The target is FabZ from the PVC group of bacteria, a 3-hydroxyacyl-ACP dehydratase of fatty acid synthesis. The binding site combines exposed strand backbone, a hydrophobic patch and a cluster of positive charges.

Target sequence: MELPVFANVYNKSGEELLPHRPPFLFVDTLISADETGALGEYTYTEEKNSFFKGHFPDFPVVPGVVLVESMAQVAGAALVARNALGGKDKTASFLLAAVENARFRRPVRPGDKLVTVVNYVRLRPKLGVFALKGYVGDELAAECEVKCVLGEKDK

Starting minibinder, 87 residues: MRELSDEEKALASIPMGIQAAFDKGMLEEPDKPVNAKHAGLYFAAFAYVLNGGSIEEVKKVFEDAEEKGLSDDELIEKVGDFLLKNR

Predicted starting complex, target first:
Amino acid sequence: MELPVFANVYNKSGEELLPHRPPFLFVDTLISADETGALGEYTYTEEKNSFFKGHFPDFPVVPGVVLVESMAQVAGAALVARNALGGKDKTASFLLAAVENARFRRPVRPGDKLVTVVNYVRLRPKLGVFALKGYVGDELAAECEVKCVLGEKDK
Amino acid sequence: MRELSDEEKALASIPMGIQAAFDKGMLEEPDKPVNAKHAGLYFAAFAYVLNGGSIEEVKKVFEDAEEKGLSDDELIEKVGDFLLKNR
Repeated sequence: MELPVFANVYNKSGEELLPHRPPFLFVDTLISADETGALGEYTYTEEKNSFFKGHFPDFPVVPGVVLVESMAQVAGAALVARNALGGKDKTASFLLAAVENARFRRPVRPGDKLVTVVNYVRLRPKLGVFALKGYVGDELAAECEVKCVLGEKDK
Repeated sequence: MRELSDEEKALASIPMGIQAAFDKGMLEEPDKPVNAKHAGLYFAAFAYVLNGGSIEEVKKVFEDAEEKGLSDDELIEKVGDFLLKNR
């Protein structure tokens, strides 16, 4: 399987780009992005992700809502990296509002690295619509379309 | 944790139902699509109310959008902007 190539290589951490922090920061690295899409990644571990203790104690798997949030955070990180949201005196704000046609093709487990491919479907000043695909190795683990509300707050 | 009103309990049940639907899709029906239209708005609305925000204001914002016949995108923008500004 070949992953898409996006023109601008950033290799920036999610913490640099997003206002989210552990335990709700689900981007390790924004790898690359351009006007068509983005590529990012996140590795799930029991050490970082306390939800595995409750979901489920004898069958740890990443909840579907977390997978979607992780993939949407890559989209938000890309907008920040490309200077399409946020700025010098503004912090980007980002709300995942809708999820459509979500499919979860395999469980994602502790130790798995999720690689997210984002394609922009529609981008407006306060609304982004993104097509998201998440891979573990060569396997498609999750895919969906999301609508996110975009905003900015003074630093 | 403070005691929730019946309206607050009803609002809380929506995010829980969405999580359950996603788990069912993942564990039982991996190729069948699952939709969670407005999912994040309900998660954010519940968080707003838990942090002391007015459930009546949240209801009004949703109701106003529906009365105006806004498209899904317009509703998401209007309600989402309210929730982002007040979190």

All structures and binding effects here come from computation, and none has been measured. Each mutant is built on the current lead, the best design so far, and compared with it. Replacements are always in the binder.

The first mutant combines Phe22Glu, Lys37Glu and Glu77Trp. Phe22 rests against the target's Gly64, Val65, Val99 and Phe104, Lys37 grazes its Ala98 and Val99, and Glu77 forms a salt bridge with its Arg124. True or false: the mutant and the starting design bind about equally?

Prediction: False; the mutant binds far worse and has no reliable pose. Putting a charge into a hydrophobic patch and removing a salt bridge could both be costly.

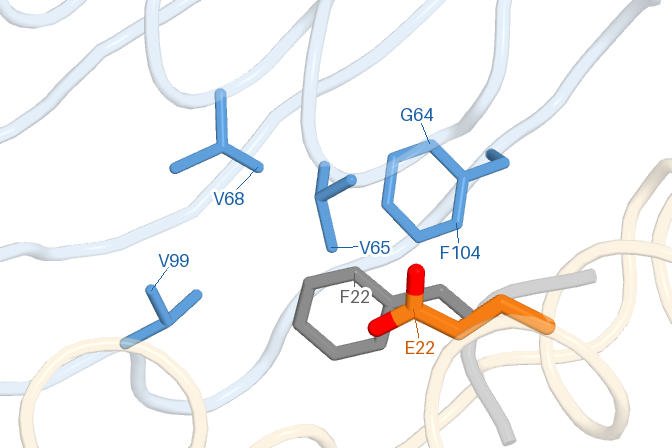
Phe22Glu near the target's Gly64, Val65, Val99 and Phe104, with the old side chain gray, the new one orange and target residues blue. The close-ups each come from a single predicted structure, whose polar contacts are dashed; the text goes by what most predictions agree on, which may be fewer bonds.

Ile76Phe and Asp81Asn alter the binder's fourth helix, where Ile76 contacts the target's Ala97 and Lys147, and Asp81 pairs with its Lys126. Is affinity enhanced?

Prediction: No, it is diminished, and the binder's placement is uncertain. Asparagine gives up the charge that attracts Lys126, while phenylalanine may be too bulky for isoleucine's space.

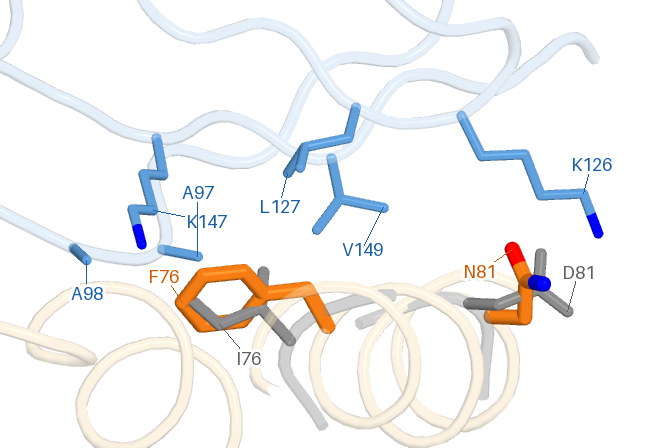
Ile76Phe and Asp81Asn, laid onto the earlier design's pose, near target Ala97, Lys126 and Lys147.

Gln19Lys changes a residue that brushes the target's His55 and Val65, and Leu84Tyr one that lies against its Ser93, Leu95 and Val149. Does binding drop?

Prediction: Yes, it drops, with no dependable model of the complex. Leucine may fit these strands more closely than a long ring with a polar tip, though the added lysine could also matter.

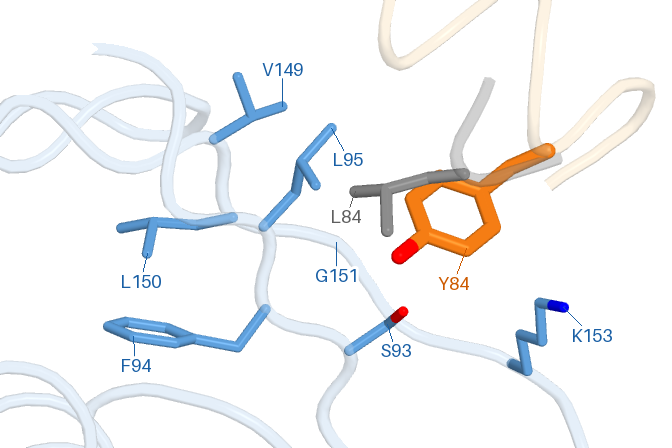
Leu84Tyr, laid onto the earlier design's pose, beside target Ser93, Leu95 and Val149.

Consider Met26Asp, Val34Ile and Asp64Glu. Met26 contacts the target's Val61 and Phe104, Val34 hydrogen-bonds backbone to backbone with its Ala102, and Asp64 has no lasting target contact. Is it true that binding stays about the same?

Prediction: No; the mutant binds worse and its position is unresolved. Aspartate is the chief suspect, since it would bring a charge to a nonpolar surface.

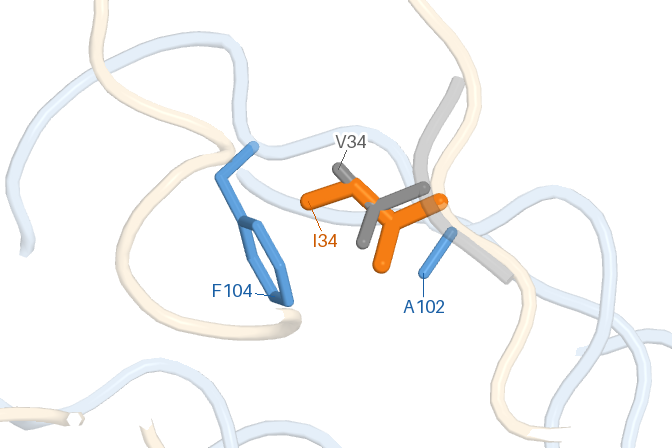
Val34Ile beside target Ala102 and Phe104.

Phe22Tyr adds a hydroxyl to the ring that meets the target's Gly64, Val65, Val99 and Phe104, while Gly25Ala adds a methyl at the fringe of Phe104. Does the mutant show enhanced affinity?

Prediction: Yes, enhanced, and it becomes the current lead. Tyr22 exchanges the Val99 contact for Ala102, and Ala25 stays peripheral. Binder Lys37 and Leu41 gain backbone hydrogen bonds to target Val99 and Ala97, Ala39 loses its bond to Ala97, and Asp72 pairs with target Lys147. Better seating along the strand, or alanine's preference for helices, may explain the gain.

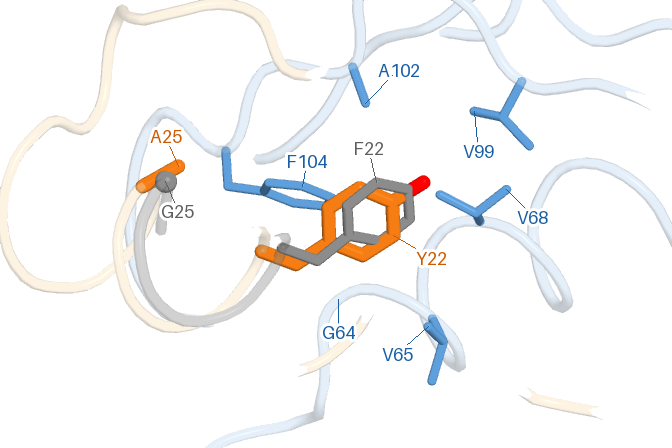
Phe22Tyr and Gly25Ala near target Gly64, Val65, Ala102 and Phe104.

Leu11Val and Leu84Ala shorten two leucines. The first makes no regular target contact, and the second sits against the target's Ser93 and Val149. Does binding fall?

Prediction: Yes, steeply, and no convincing pose emerges. Alanine probably leaves a gap at 84. With the tyrosine result, this suggests a preference for a medium-sized hydrophobic residue, although neither replacement is tested alone.

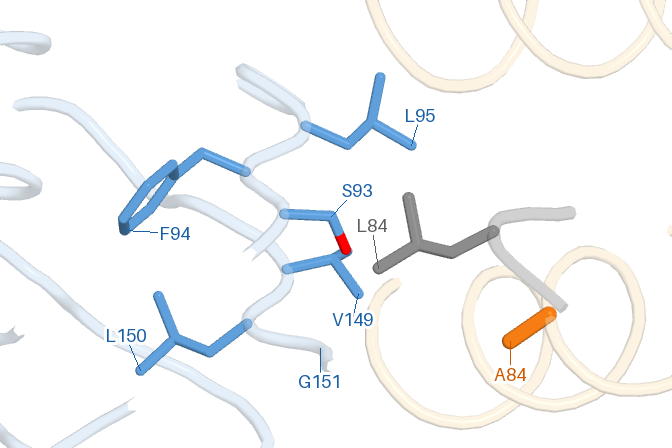
Leu84Ala beside target Ser93, Leu95 and Val149.

Take Ala36Ser, Gly80Ala and Lys85Glu. Ala36 touches the target's Val99 and bonds to its backbone, Gly80 skims its Leu95 and Val149, and Lys85 lies near the like charge of its Lys126. True or false: mutant and current lead bind about equally?

Prediction: False; the mutant binds much worse and cannot be placed reliably. Reversing the charge at 85 looks helpful on paper, but any benefit is outweighed, perhaps because a methyl at 80 crowds the target's strands.

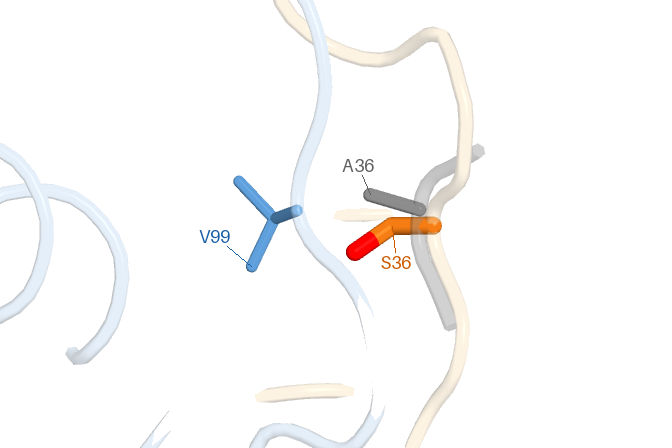
Ala36Ser beside target Val99.

Met26Tyr and Pro30Tyr put aromatic rings where methionine meets the target's Phe104 and proline meets its Arg105. Is affinity improved?

Prediction: No, it is greatly diminished, leaving the pose in doubt. A rigid ring may not fit at 26, and losing proline may loosen the binder's loop.

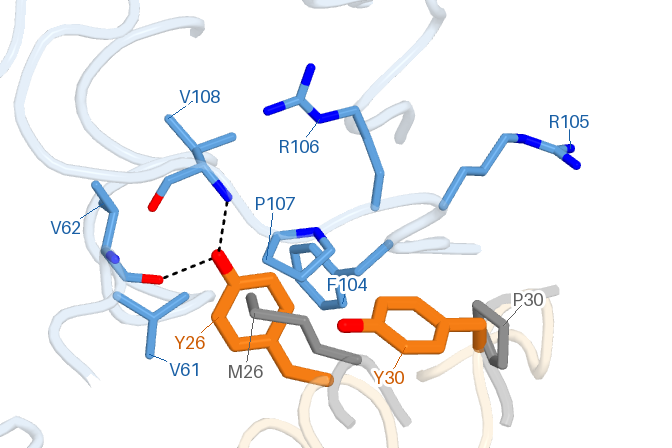
Met26Tyr and Pro30Tyr near target Val61, Phe104, Arg105 and Pro107.

Lys37Trp, Ala39Phe and Gly40Ala add bulk along the target's strand. Lys37 and Gly40 form backbone hydrogen bonds with its Val99 and Ala97, respectively, and Ala39 lightly touches Ala97. Does binding weaken?

Prediction: Yes, sharply, with no trustworthy binding geometry. These bonds need the backbones close together, and larger side chains may hold them apart.

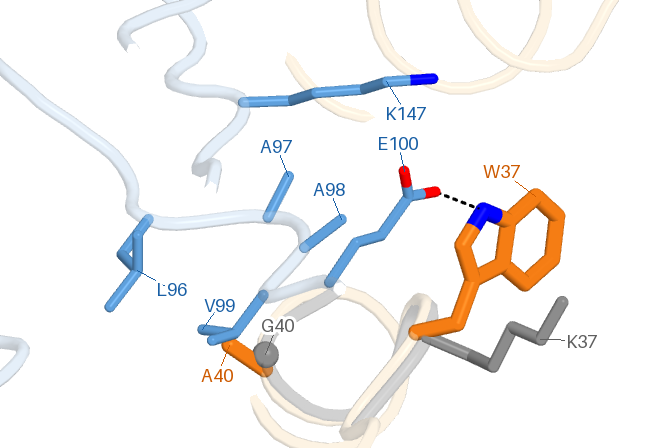
Lys37Trp and Gly40Ala along target Ala97, Ala98, Val99 and Glu100.

Pro15Val, Met26Ile and His38Tyr come together. Pro15 has no steady partner on the target, Met26 leans on its Phe104, and His38 grazes its Ala97 and Ala98. Is the claim of roughly equal binding true?

Prediction: No; the mutant binds better and becomes the current lead. Ile26 reaches target Pro107 as well as Phe104, while Val15 and Tyr38 make little or no contact. Binder Asp31 gains a backbone bond to Phe104, and Phe43 and Leu84 pick up target Val65 and Phe94, though some other contacts lapse. Compact, nonpolar isoleucine may suit this patch better than aspartate or tyrosine, and removing a helical proline may also help.

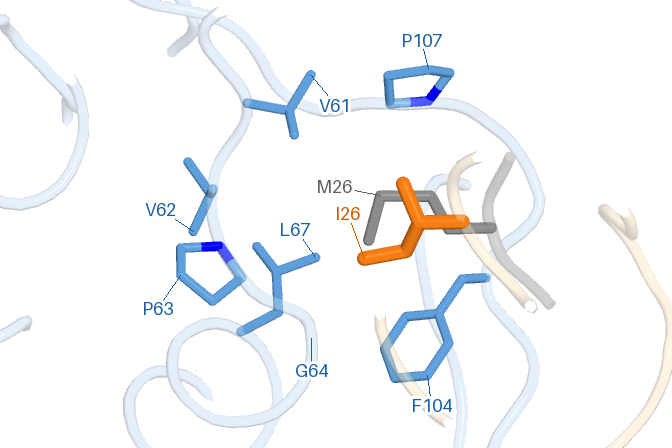
Met26Ile near target Val61, Phe104 and Pro107.

In a mutant with Gln19Leu, Val34Leu and Glu77Asp, the old glutamine brushes the target's Val65, the valine bonds to its Ala102 backbone and touches Phe104, and the glutamate lies against its Leu127. Is affinity enhanced?

Prediction: No, it is much diminished. Leu34 adds a backbone bond to target Asn101 but leaves Phe104, Leu19 has no steady contact, and Asp77 only skims Lys126. Binder Ile26 also loses Pro107, and Leu84 loses Val149. The lost packing seems to outweigh the new hydrogen bonds.

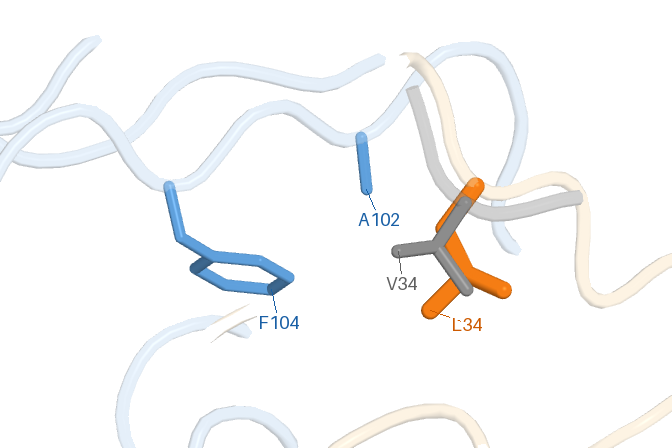
Val34Leu beside target Ala102 and Phe104.

Lys32Glu, Ala36Lys and Asp81Glu alter three marginal contacts: Lys32 with the target's Ala102 and Arg103, Ala36 with its Val99, and Asp81 with its Lys126 and Val149. Does binding drop?

Prediction: No, it climbs, and this mutant becomes the current lead. Glu32 and Lys36 remain marginal, but Glu81 lies along Lys126 and forms a salt bridge with it, and binder Lys85 is no longer close to that like charge. Glutamate's extra reach is a plausible reason, though the three replacements are not separated.

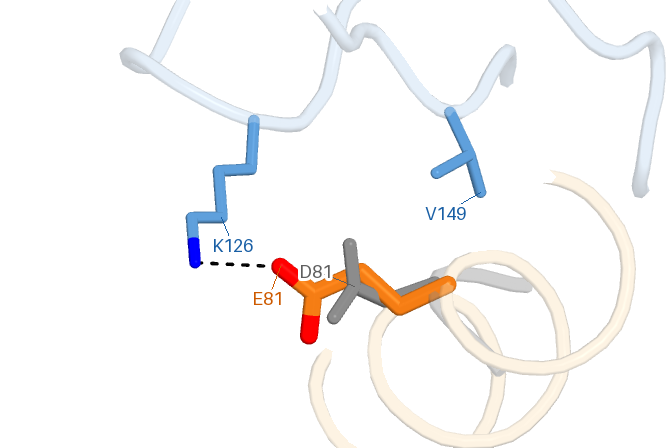
Asp81Glu beside target Lys126 and Val149.

Val34Lys changes a residue bonded to the backbone of the target's Ala102, and Lys36Leu one at the edge of its Val99. True or false: binding is about equal to the current lead's?

Prediction: False; it is far worse, and the complex has no well-defined arrangement. Lysine may disturb the loop's pairing with the target. Isoleucine and leucine at 34 also appear in weaker mutants, hinting that valine's small, branched shape matters.

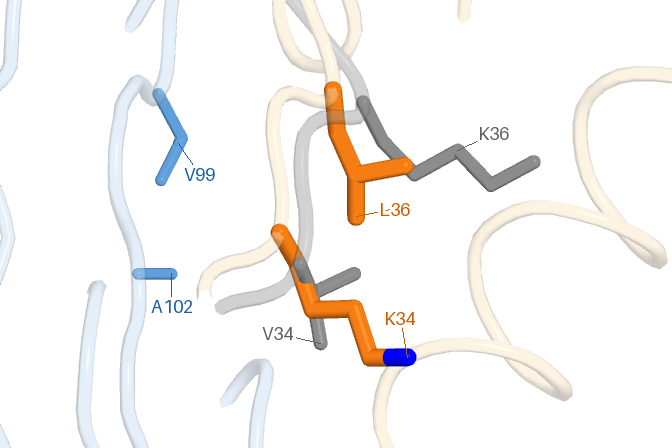
Val34Lys and Lys36Leu near target Val99 and Ala102.

Ile76Met and Leu83Tyr replace an isoleucine resting on the target's Lys147 and a leucine just reaching its Leu95. Does affinity rise?

Prediction: No, it falls a long way, and the pose is uncertain. The old contacts are too modest to explain this; the helix's packing within the binder may be disturbed.

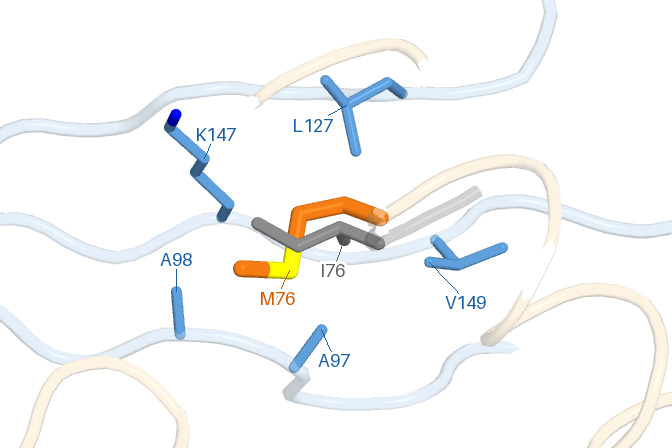
Ile76Met near target Ala97, Leu127 and Lys147.

Now consider Tyr22Phe, Leu27Arg and Lys36Ala. Tyr22 contacts the target's Gly64, Val65 and Phe104, Leu27 lies against its Phe56 and Phe59, and Lys36 grazes its Val99. Does binding decline?

Prediction: Yes, it declines. Phe22 regains contact with Val99, and the backbone bond to Val99 shifts from binder Lys37 to Ala36. Arg27 keeps Phe59 but loses Phe56, and Ile26 loses target Pro107. The two phenylalanines probably suit leucine better than a charged residue, though undoing two earlier replacements may contribute.

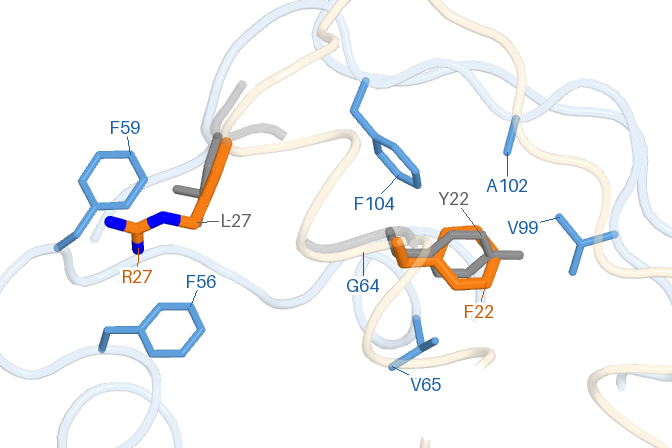
Tyr22Phe and Leu27Arg near target Phe56, Phe59, Val65 and Phe104.

Another mutant carries Phe43His, Asp72Phe and Glu81Asp. Phe43 covers the target's Val65, Asp72 now has no lasting target contact, and Glu81 pairs with the target's Lys126. Is it true that it binds about as well as the current lead?

Prediction: No; it binds far worse, without a credible pose. Histidine weakens a hydrophobic contact, and the shorter acid may reach Lys126 less well, although it forms that bridge in the starting design.

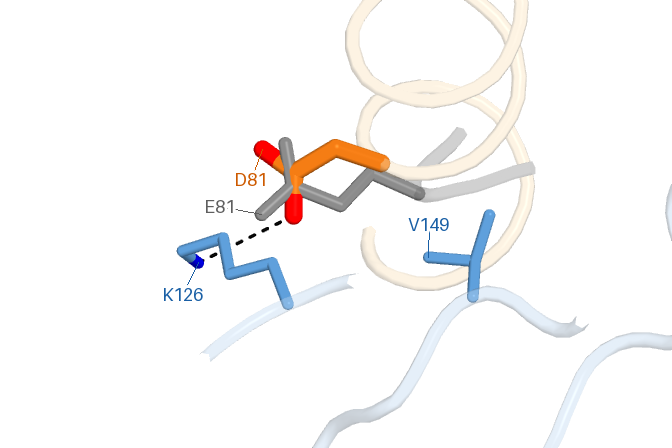
Glu81Asp beside target Lys126 and Val149.

Lys37Leu, Glu77Ser and Arg87Gln remove three charges. Lys37 bonds to the backbone of the target's Val99 and touches Glu100, Glu77 now bridges to its Arg124 and contacts Leu127, and Arg87 hydrogen-bonds to its Phe94 backbone. Is affinity enhanced?

Prediction: No, it is heavily diminished, and the binder's position is unclear. Serine has neither glutamate's charge nor its reach, and leucine cannot complement Glu100; either loss could contribute.

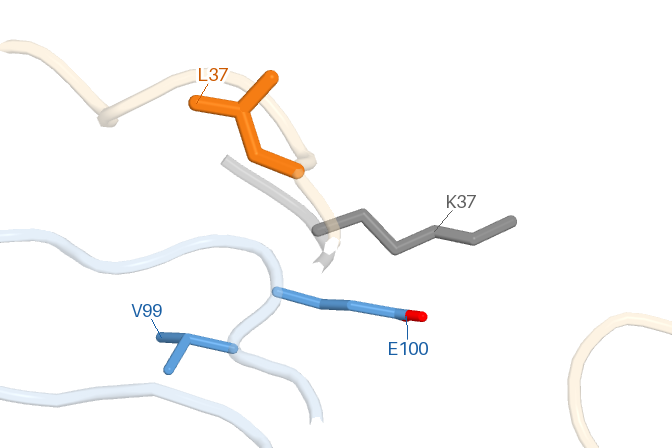
Lys37Leu beside target Val99 and Glu100.

Tyr22Phe is combined with Gly40Pro and Asp73Glu. Tyr22 meets the target's Gly64, Val65 and Phe104, Gly40 bonds to its Ala97 backbone, and Asp73 bridges to its Arg122 and Lys147. Does binding drop?

Prediction: Yes, it drops. Phe22 keeps the same partners, and Glu73 trades the Lys147 bridge for one with Arg124. Pro40 touches the target from Leu96 to Val99, but the bonds from binder positions 40 and 41 to Ala97 vanish. Proline has no backbone NH to donate, which likely costs more than its packing repays.

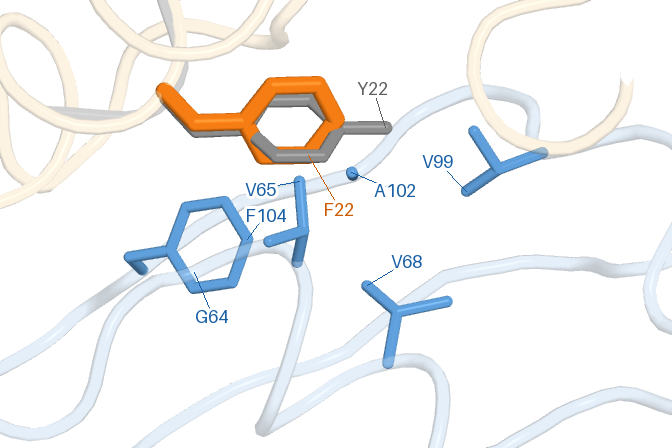
Tyr22Phe near target Gly64, Val65 and Phe104.

The best design overall carries Pro15Val, Phe22Tyr, Gly25Ala, Met26Ile, Lys32Glu, Ala36Lys, His38Tyr and Asp81Glu. It is predicted to bind far better than the starting design, with a confidently modelled interface.

Final sequence: MRELSDEEKALASIVMGIQAAYDKAILEEPDEPVNKKYAGLYFAAFAYVLNGGSIEEVKKVFEDAEEKGLSDDELIEKVGEFLLKNR

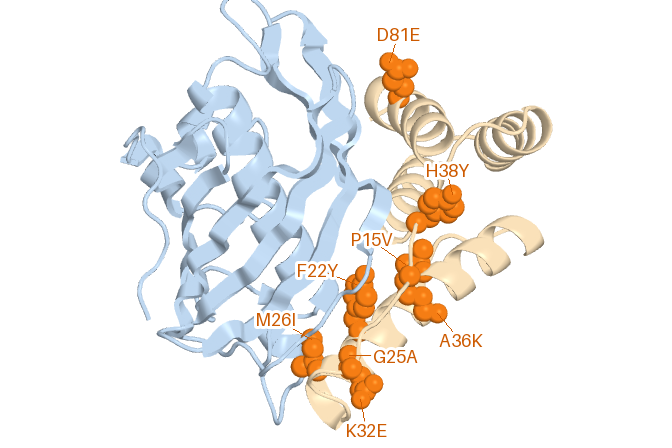
The final complex, with the target pale blue, the binder pale orange and side chains that differ from the start as orange spheres.

What does this target want from a binder? Every mutant carries several replacements, so single-position preferences are inferences. The predictions favor hydrophobic cover for the target's Val65, Phe104, Pro107, Phe56 and Phe59, supplied by binder Tyr22, Ile26, Leu27 and Phe43, with Asp23 hydrogen-bonding to target His55 alongside. They favor close backbone pairing of binder Val34, Lys37, Gly40 and Leu41 with target Ala102, Val99 and Ala97, and a medium-sized leucine at 84 against the target's Leu95 and Val149.

The predictions also favor acids facing the target's positive charges: Asp31 for Arg105, Asp73 for Arg122 and Lys147, Glu77 for Arg124 and Glu81 for Lys126. They argue against charges on the hydrophobic patch, added bulk or proline where the backbones pair, a larger or smaller residue at 84, and shortening or neutralizing the glutamates at 77 and 81.